User: The target is the anti-sigma factor antagonist from unclassified Blastococcus: MPWSHSSAGTPASRAAVYDVHATLHEQKEARSVNSAPPHPPGSIVVGYTDAGPVLQLHGEIDVAVVAAFNASAPDDIAALRNDTRLSVNASAVTFMDSSGLAFLVRMTLASRADGGRPALHRPSKSVRKILDLTGLHGLFDVKP

The starting nanobody, numbered sequentially along its chain, is: EVQLVESGGGLVQAGGSLRLSCVASGITLDDHILAWYRQPPGNERDWVATIVGDLTFYADSVKGRFTVSRDNAKNTLYLQMNSLEPEDTATYYCWDLNNGIWGQGTLVTVSS

Here is the predicted structure of the unmutated complex.
Amino acid sequence: MPWSHSSAGTPASRAAVYDVHATLHEQKEARSVNSAPPHPPGSIVVGYTDAGPVLQLHGEIDVAVVAAFNASAPDDIAALRNDTRLSVNASAVTFMDSSGLAFLVRMTLASRADGGRPALHRPSKSVRKILDLTGLHGLFDVKP
Amino acid sequence: EVQLVESGGGLVQAGGSLRLSCVASGITLDDHILAWYRQPPGNERDWVATIVGDLTFYADSVKGRFTVSRDNAKNTLYLQMNSLEPEDTATYYCWDLNNGIWGQGTLVTVSS
Repeated sequence: MPWSHSSAGTPASRAAVYDVHATLHEQKEARSVNSAPPHPPGSIVVGYTDAGPVLQLHGEIDVAVVAAFNASAPDDIAALRNDTRLSVNASAVTFMDSSGLAFLVRMTLASRADGGRPALHRPSKSVRKILDLTGLHGLFDVKP
Repeated sequence: EVQLVESGGGLVQAGGSLRLSCVASGITLDDHILAWYRQPPGNERDWVATIVGDLTFYADSVKGRFTVSRDNAKNTLYLQMNSLEPEDTATYYCWDLNNGIWGQGTLVTVSS
């Protein structure tokens, strides 16, 4: 059940078919489909506090959002990867797939070099579930 | 096209060892987060081990007996399984977290 992301991304090719229709008709709202307003795309933004940099994640964190972030400022992002104080705020995440989680782990590897665990602020239910299923919940210091 | 293919499964006596391989094509695994799962007959798929960078993590049931590793030159993830027990009987799957893809699985049967 929790693993259906890999084999279907969504169930059985449905995502692929859906994306084709969206692409043919413009704009990226296809993922939202129905009469409801389209979901805003997810985002990753860097904030700074006295304690260090913070990755601020919003919305749906998927491969496209991660790719756009990584492409936006490669040298600055490489510097963030090396900052042992980097933390993550996932409180506004509505969906995260394995690409999003892999991104977070990769971004925070340096924070573990000193035996610490990067802070993960207020992860949503979906983020907690993927951490549990992957055995990676121990990589983060989860904050309420 | 991205694929993961597991191999190395088979029938082994309790106390024996097996080494599973998971070869990737269409991607490189160099910095990916990779995991092994297993599905015992009639049960749900259970997490076994994860490797991320130099870090390895193991389920309590396999700690000290199983070792996950990777060989970047061969684009391959490994699971060394020692001191096998009948409870280790399962289909073993590799998983690439970065791409969200699974392999087809390789069956391990441990006889008493």

All structures and effects on binding here are computed predictions, not measurements.

Would the T50N mutant bind better or worse than the starting design?

Reply: Worse, by prediction. The binder's T50, in CDR2, hydrogen-bonds to the backbone of target T134 and rests on L136. Asparagine lacks threonine's methyl group and may fit less well, but the mutant has no reliable pose to inspect.

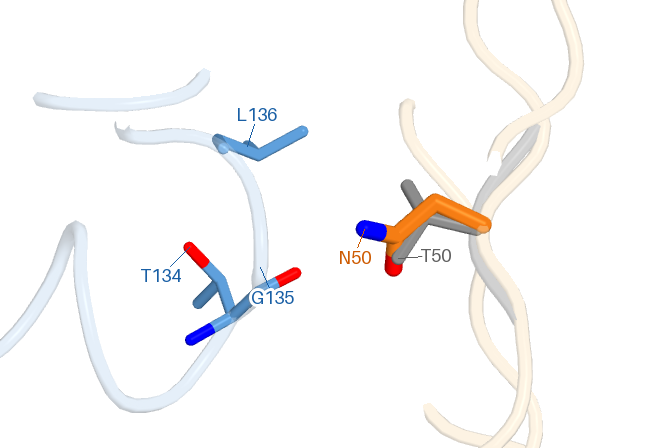
T50N overlaid on the earlier pose, with the old side chain gray, the new one orange and target T134, G135 and L136 blue. In every panel, a dashed line is a polar contact in that particular model; a bond that most other predictions lack is treated as absent in the text.

User: With I101Y, would the binder hold on more firmly?

Reply: No, the predicted grip is about the same. Neither side chain at this CDR3 position steadily touches the target, though the binder shifts and its V52 leaves target V105. I101 stays.

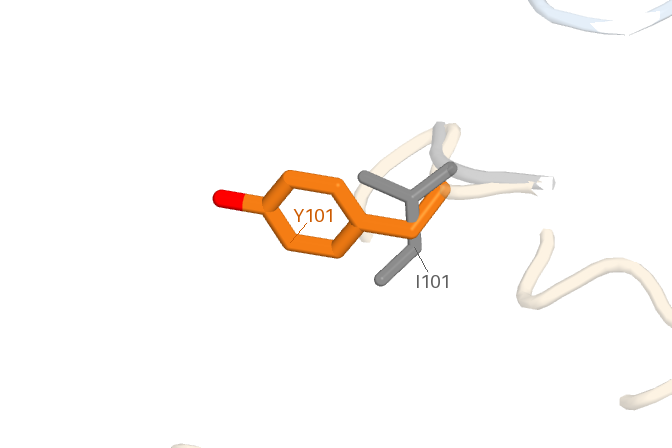
I101Y, with no target residue close enough to show.

User: Is D31T harmful or helpful?

Reply: Neither, in the prediction, so D31 stays. This CDR1 aspartate makes a salt bridge and a backbone hydrogen bond with target R106. Threonine loses both, which suggests they are dispensable in this design.

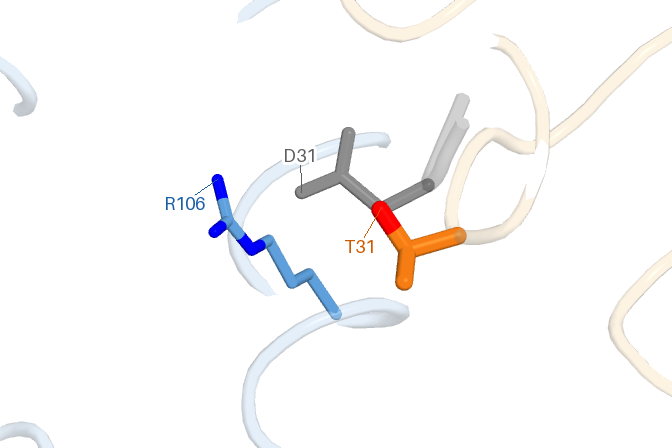
D31T beside target R106.

User: How does D31E/I33W/G100I fare?

Reply: It is predicted to fare far worse, with no dependable pose. Originally, binder D31 pairs with target R106, I33 lies against the target's helical A102 and V105, and G100 grazes target S98. All three replacements are larger, so crowding is plausible, but none can be blamed alone.

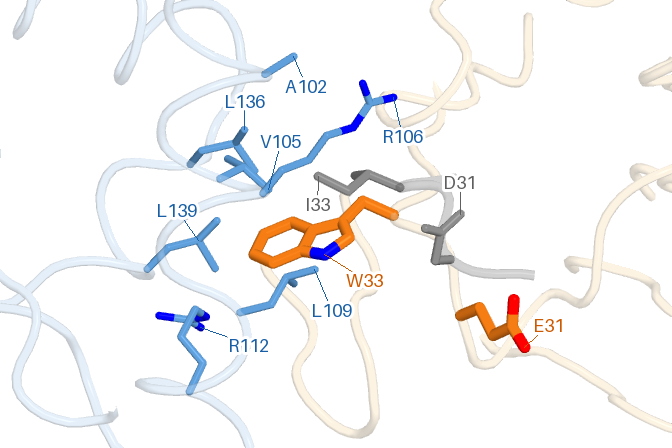
I33W and D31E among target residues including A102, V105 and R106.

User: Would G53D bind better or worse?

Reply: Better, by prediction, and it becomes the best design so far. The CDR2 glycine has no lasting contact, whereas aspartate forms a salt bridge with target R106. That charge pairing probably explains the gain, even as binder L97 slips off target L101.

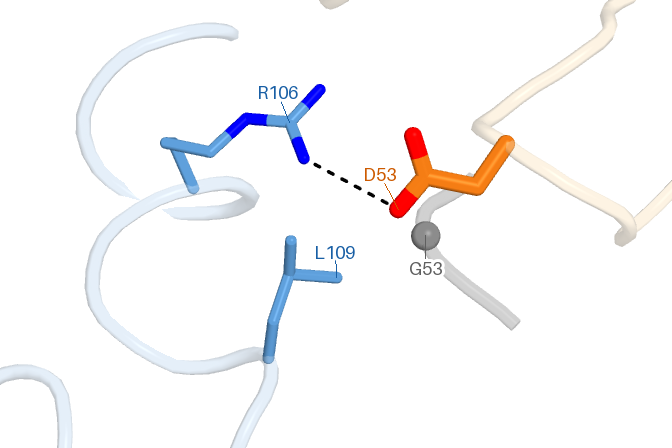
G53D with target R106 and L109.

User: Would adding D31I make the hold firmer?

Reply: No, it is modelled as less firm. The backbone hydrogen bond from binder D31 to target R106 disappears, and the shifted binder also loses its D53 salt bridge. That second loss may explain why this mutation costs something when D31T, made without D53, does not.

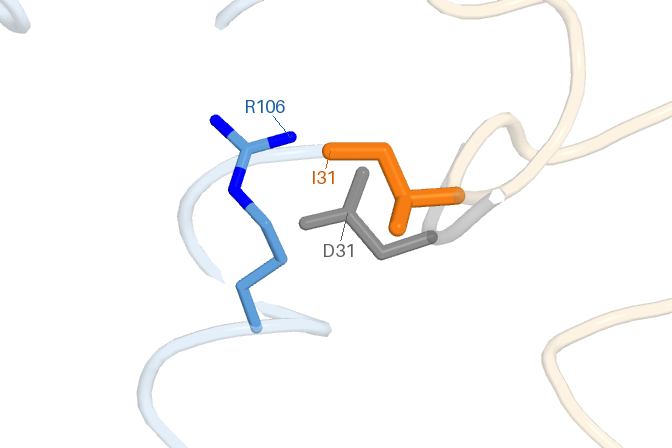
D31I beside target R106.

User: Is L55R harmful or helpful?

Reply: Helpful, according to the prediction, making G53D/L55R the best design so far. In CDR2, leucine only brushes target L139, while the longer arginine packs against it. Binder I33 gains target L136, binder V52 gains L139, and D53 switches from target R106 to R112 as D31 releases R106. Better coverage of the two leucines may be the benefit.

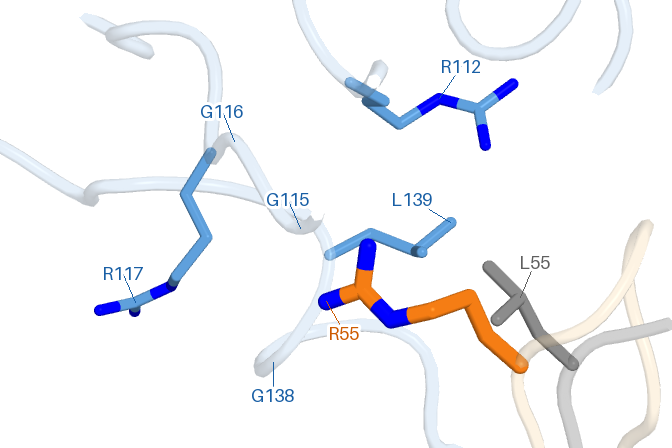
L55R with target residues including R112, G138 and L139.

User: How does N99H compare with the best design so far?

Reply: It is expected to fare about equally and is not kept. Neither residue at this CDR3 position holds a steady contact, although a shift brings binder W95 onto target V20.

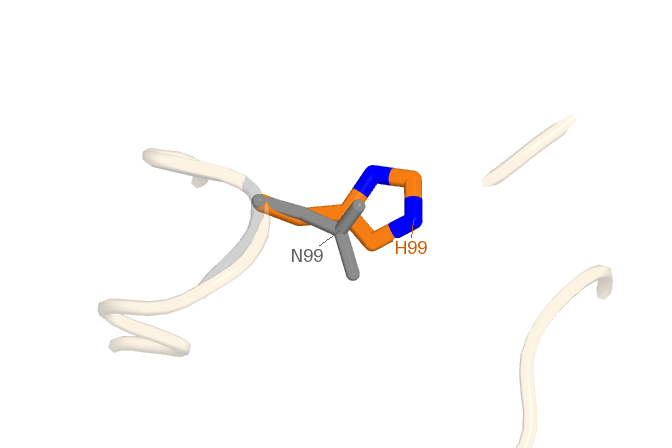
N99H, with no target residue near enough to draw.

User: Would R55Y/F57W/G100S bind better or worse?

Reply: Far worse, by prediction, and in a different pose. Binder position 55 moves from target L139 to L109. Binder F57 covers target L136, G138 and L139, whereas tryptophan meets R112 and L139. Position 100 trades a glancing contact with target W3 for one with S98. Disturbed packing over the leucines may matter, but the mutations' effects cannot be separated.

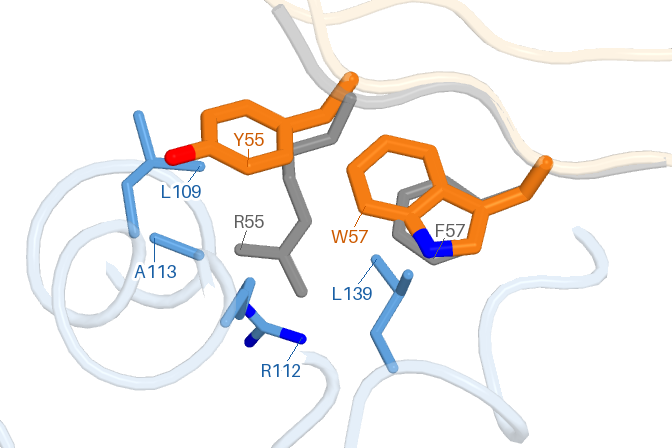
F57W and R55Y with target L109, R112, A113 and L139.

User: With W95I, would the binder grip more firmly?

Reply: No, about as firmly as before in the prediction, so W95 stays. This CDR3 tryptophan lies against target T134, while isoleucine just grazes V20. Binder V52 gains target L136, perhaps compensating.

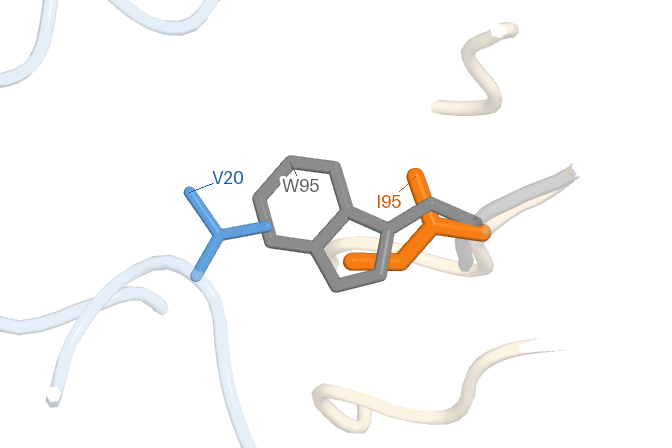
W95I near target V20.

User: Is I33P/V52Y/D53E harmful or helpful?

Reply: Very harmful, the prediction says. Binder I33 packs against target A102, V105 and L136, but proline only skims the last two. Binder Y52 keeps target L139 and adds V105 and a hydrogen bond to R112, while E53 loses the salt bridge to R112. Binder F57 also leaves target L136. The losses seem to outweigh the gains, with no single culprit isolated.

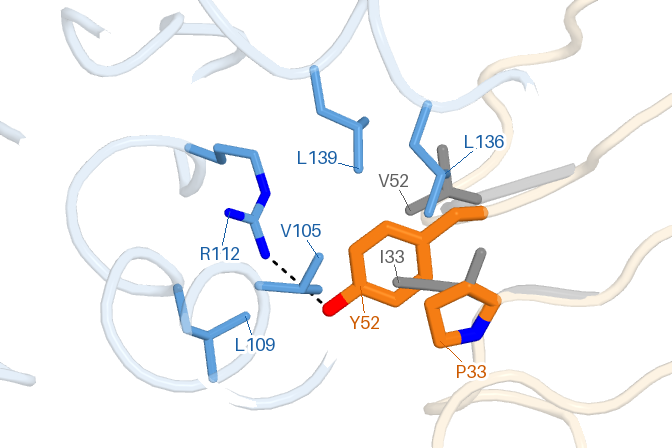
V52Y and I33P with target V105, L109, R112, L136 and L139.

User: How does V52I/F57Y/L97V fare?

Reply: Far worse, as modelled. Binder position 52 trades target L139 for V105. Binder Y57 keeps both target leucines and hydrogen-bonds to R112, which loses its salt bridge with binder D53. In CDR3, V97 retains target T134 but gives up leucine's packing on S98 and A102 and its backbone hydrogen bond to S98. Valine may be too short, though it is not tested alone.

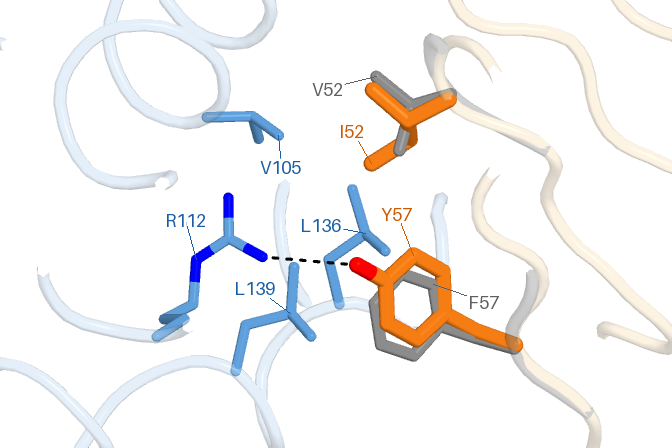
F57Y and V52I with target V105, R112, L136 and L139.

User: Would V52L/F57Y/G100D bind better or worse?

Reply: Better, by prediction, so all three join the best design so far. Binder L52 reaches target V105 as well as L139, while Y57 keeps only L136. Where G100 scarcely meets target W3, D100 hydrogen-bonds to target Y18 and S98, despite the like charge of target D97 nearby. Binder D31 and D53 return to target R106. The added packing and hydrogen bonds plausibly help, but the credit belongs to the set.

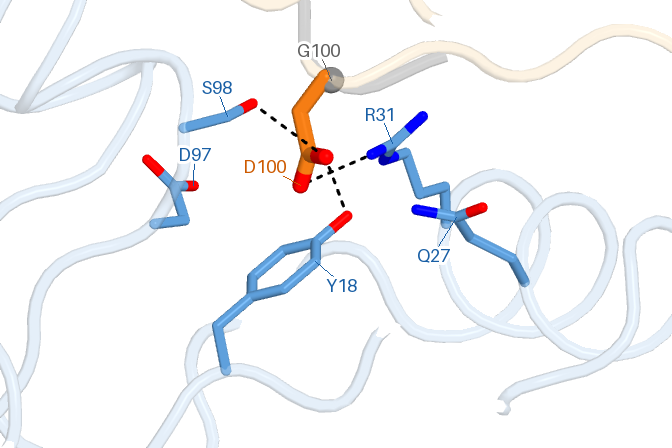
G100D with target Y18, Q27, R31, D97 and S98.

User: Would Y57D then tighten the hold?

Reply: No, the predicted hold is far weaker. The tyrosine rests on target L136, whereas aspartate hardly reaches G135 and L136, and binder D31 and D53 both lose target R106. A short, charged side chain probably suits this hydrophobic patch poorly.

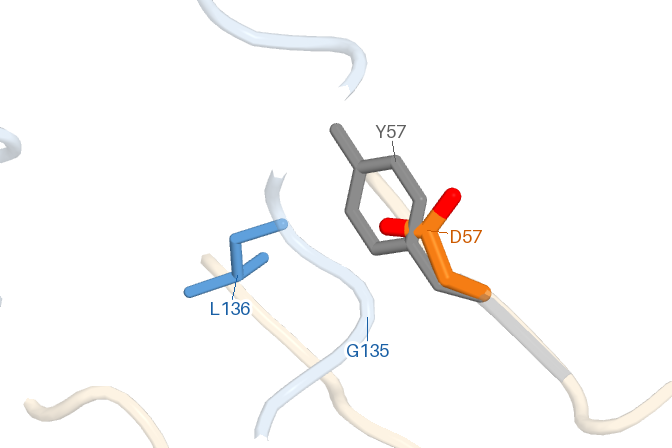
Y57D beside target G135 and L136.

User: Is T50N/W95N/D100W harmful or helpful?

Reply: Very harmful, by prediction, and no trustworthy pose emerges. Beforehand, binder T50 bonds to the backbone of target T134, W95 now touches target Y18, V20, S98, I130 and T134, and D100 bonds to target Y18 and S98. T50N is unfavorable alone in the starting design, but each mutation's share here is unknown.

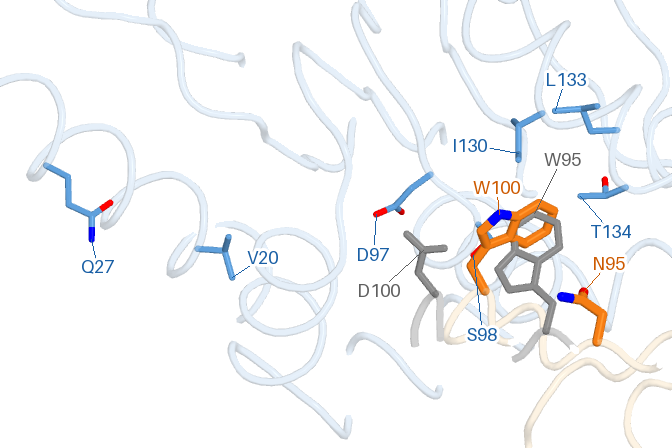
D100W and W95N with target residues including V20, S98, I130 and T134.

User: How does L97E fare against the best design so far?

Reply: It is predicted to fare far worse. Binder L97 packs against target S98 and T134, and its backbone bonds to target S98 and S99. Glutamate still meets S98 and T134 and adds I130, but the S99 bond is gone and the binder sits differently. Burying a charge here may be costly.

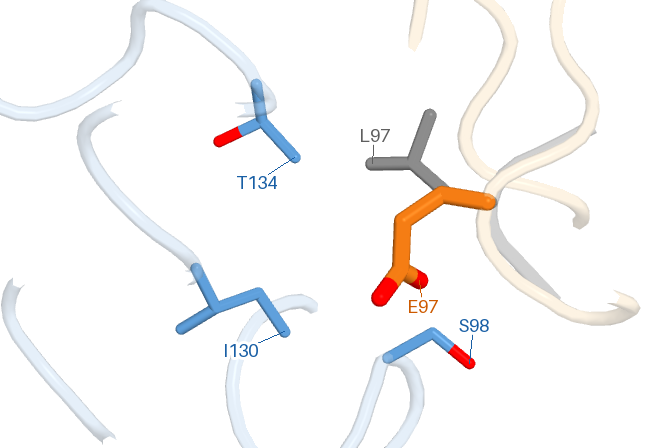
L97E with target S98, I130 and T134.

User: Would L29I/L52V/N99H bind better or worse?

Reply: Worse, by prediction. Binder position 29 has no steady contact either way, and position 99 loses a faint one with target R31. Binder V52 keeps target L139 but loses V105. As the binder shifts, its D53 and R55 engage target R112, and the links to target R106 and S99 break. Valine's shorter reach may contribute, though it is not isolated.

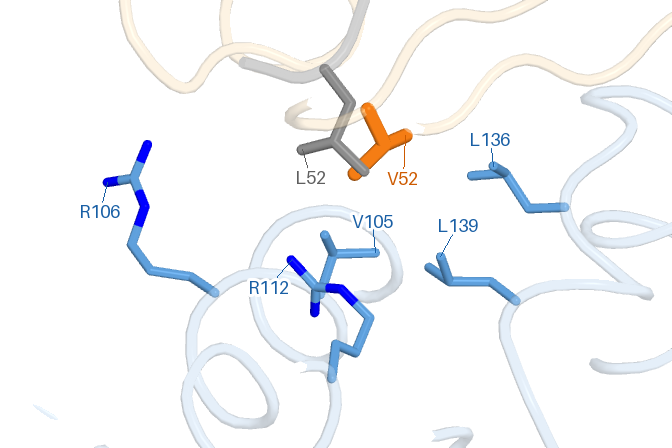
L52V with target V105, R106, R112, L136 and L139.

User: Which design is best overall?

Reply: V52L/G53D/L55R/F57Y/G100D, which has a confidently modelled interface and is predicted to bind far better than the start: EVQLVESGGGLVQAGGSLRLSCVASGITLDDHILAWYRQPPGNERDWVATILDDRTYYADSVKGRFTVSRDNAKNTLYLQMNSLEPEDTATYYCWDLNNDIWGQGTLVTVSS

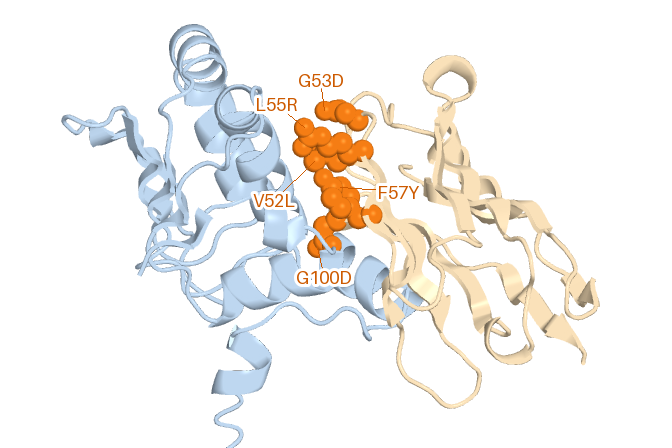
The final complex, with the target pale blue, the binder pale orange and side chains that differ from the start as orange spheres.

User: What does this target want from a binder?

Reply: The predictions favor hydrophobic cover over target A102, V105, L136 and L139, supplied by binder I33, L52 and a phenylalanine or tyrosine at 57. They also favor aspartate at 53, facing target R106 or R112. Arginine beats leucine at 55, although in the final design it sits near the like-charged target R112.

Around target S98 and T134, they favor binder T50 and L97, each combining packing with hydrogen bonding. Binder D100 adds hydrogen bonds as part of a favorable set. Binder W95 packs broadly in the final design, though isoleucine is tolerated in an earlier one. The framework's Y37, R45, W47 and W102 also make contacts but are untested, while the single mutations at 99 and 101 change little.

The predictions argue against acidic side chains at binder positions 57 and 97, asparagine at 50, and isoleucine at 31 alongside D53. More tentatively, since they appear only in combinations, proline or tryptophan at 33 and valine at 97 are also disfavored.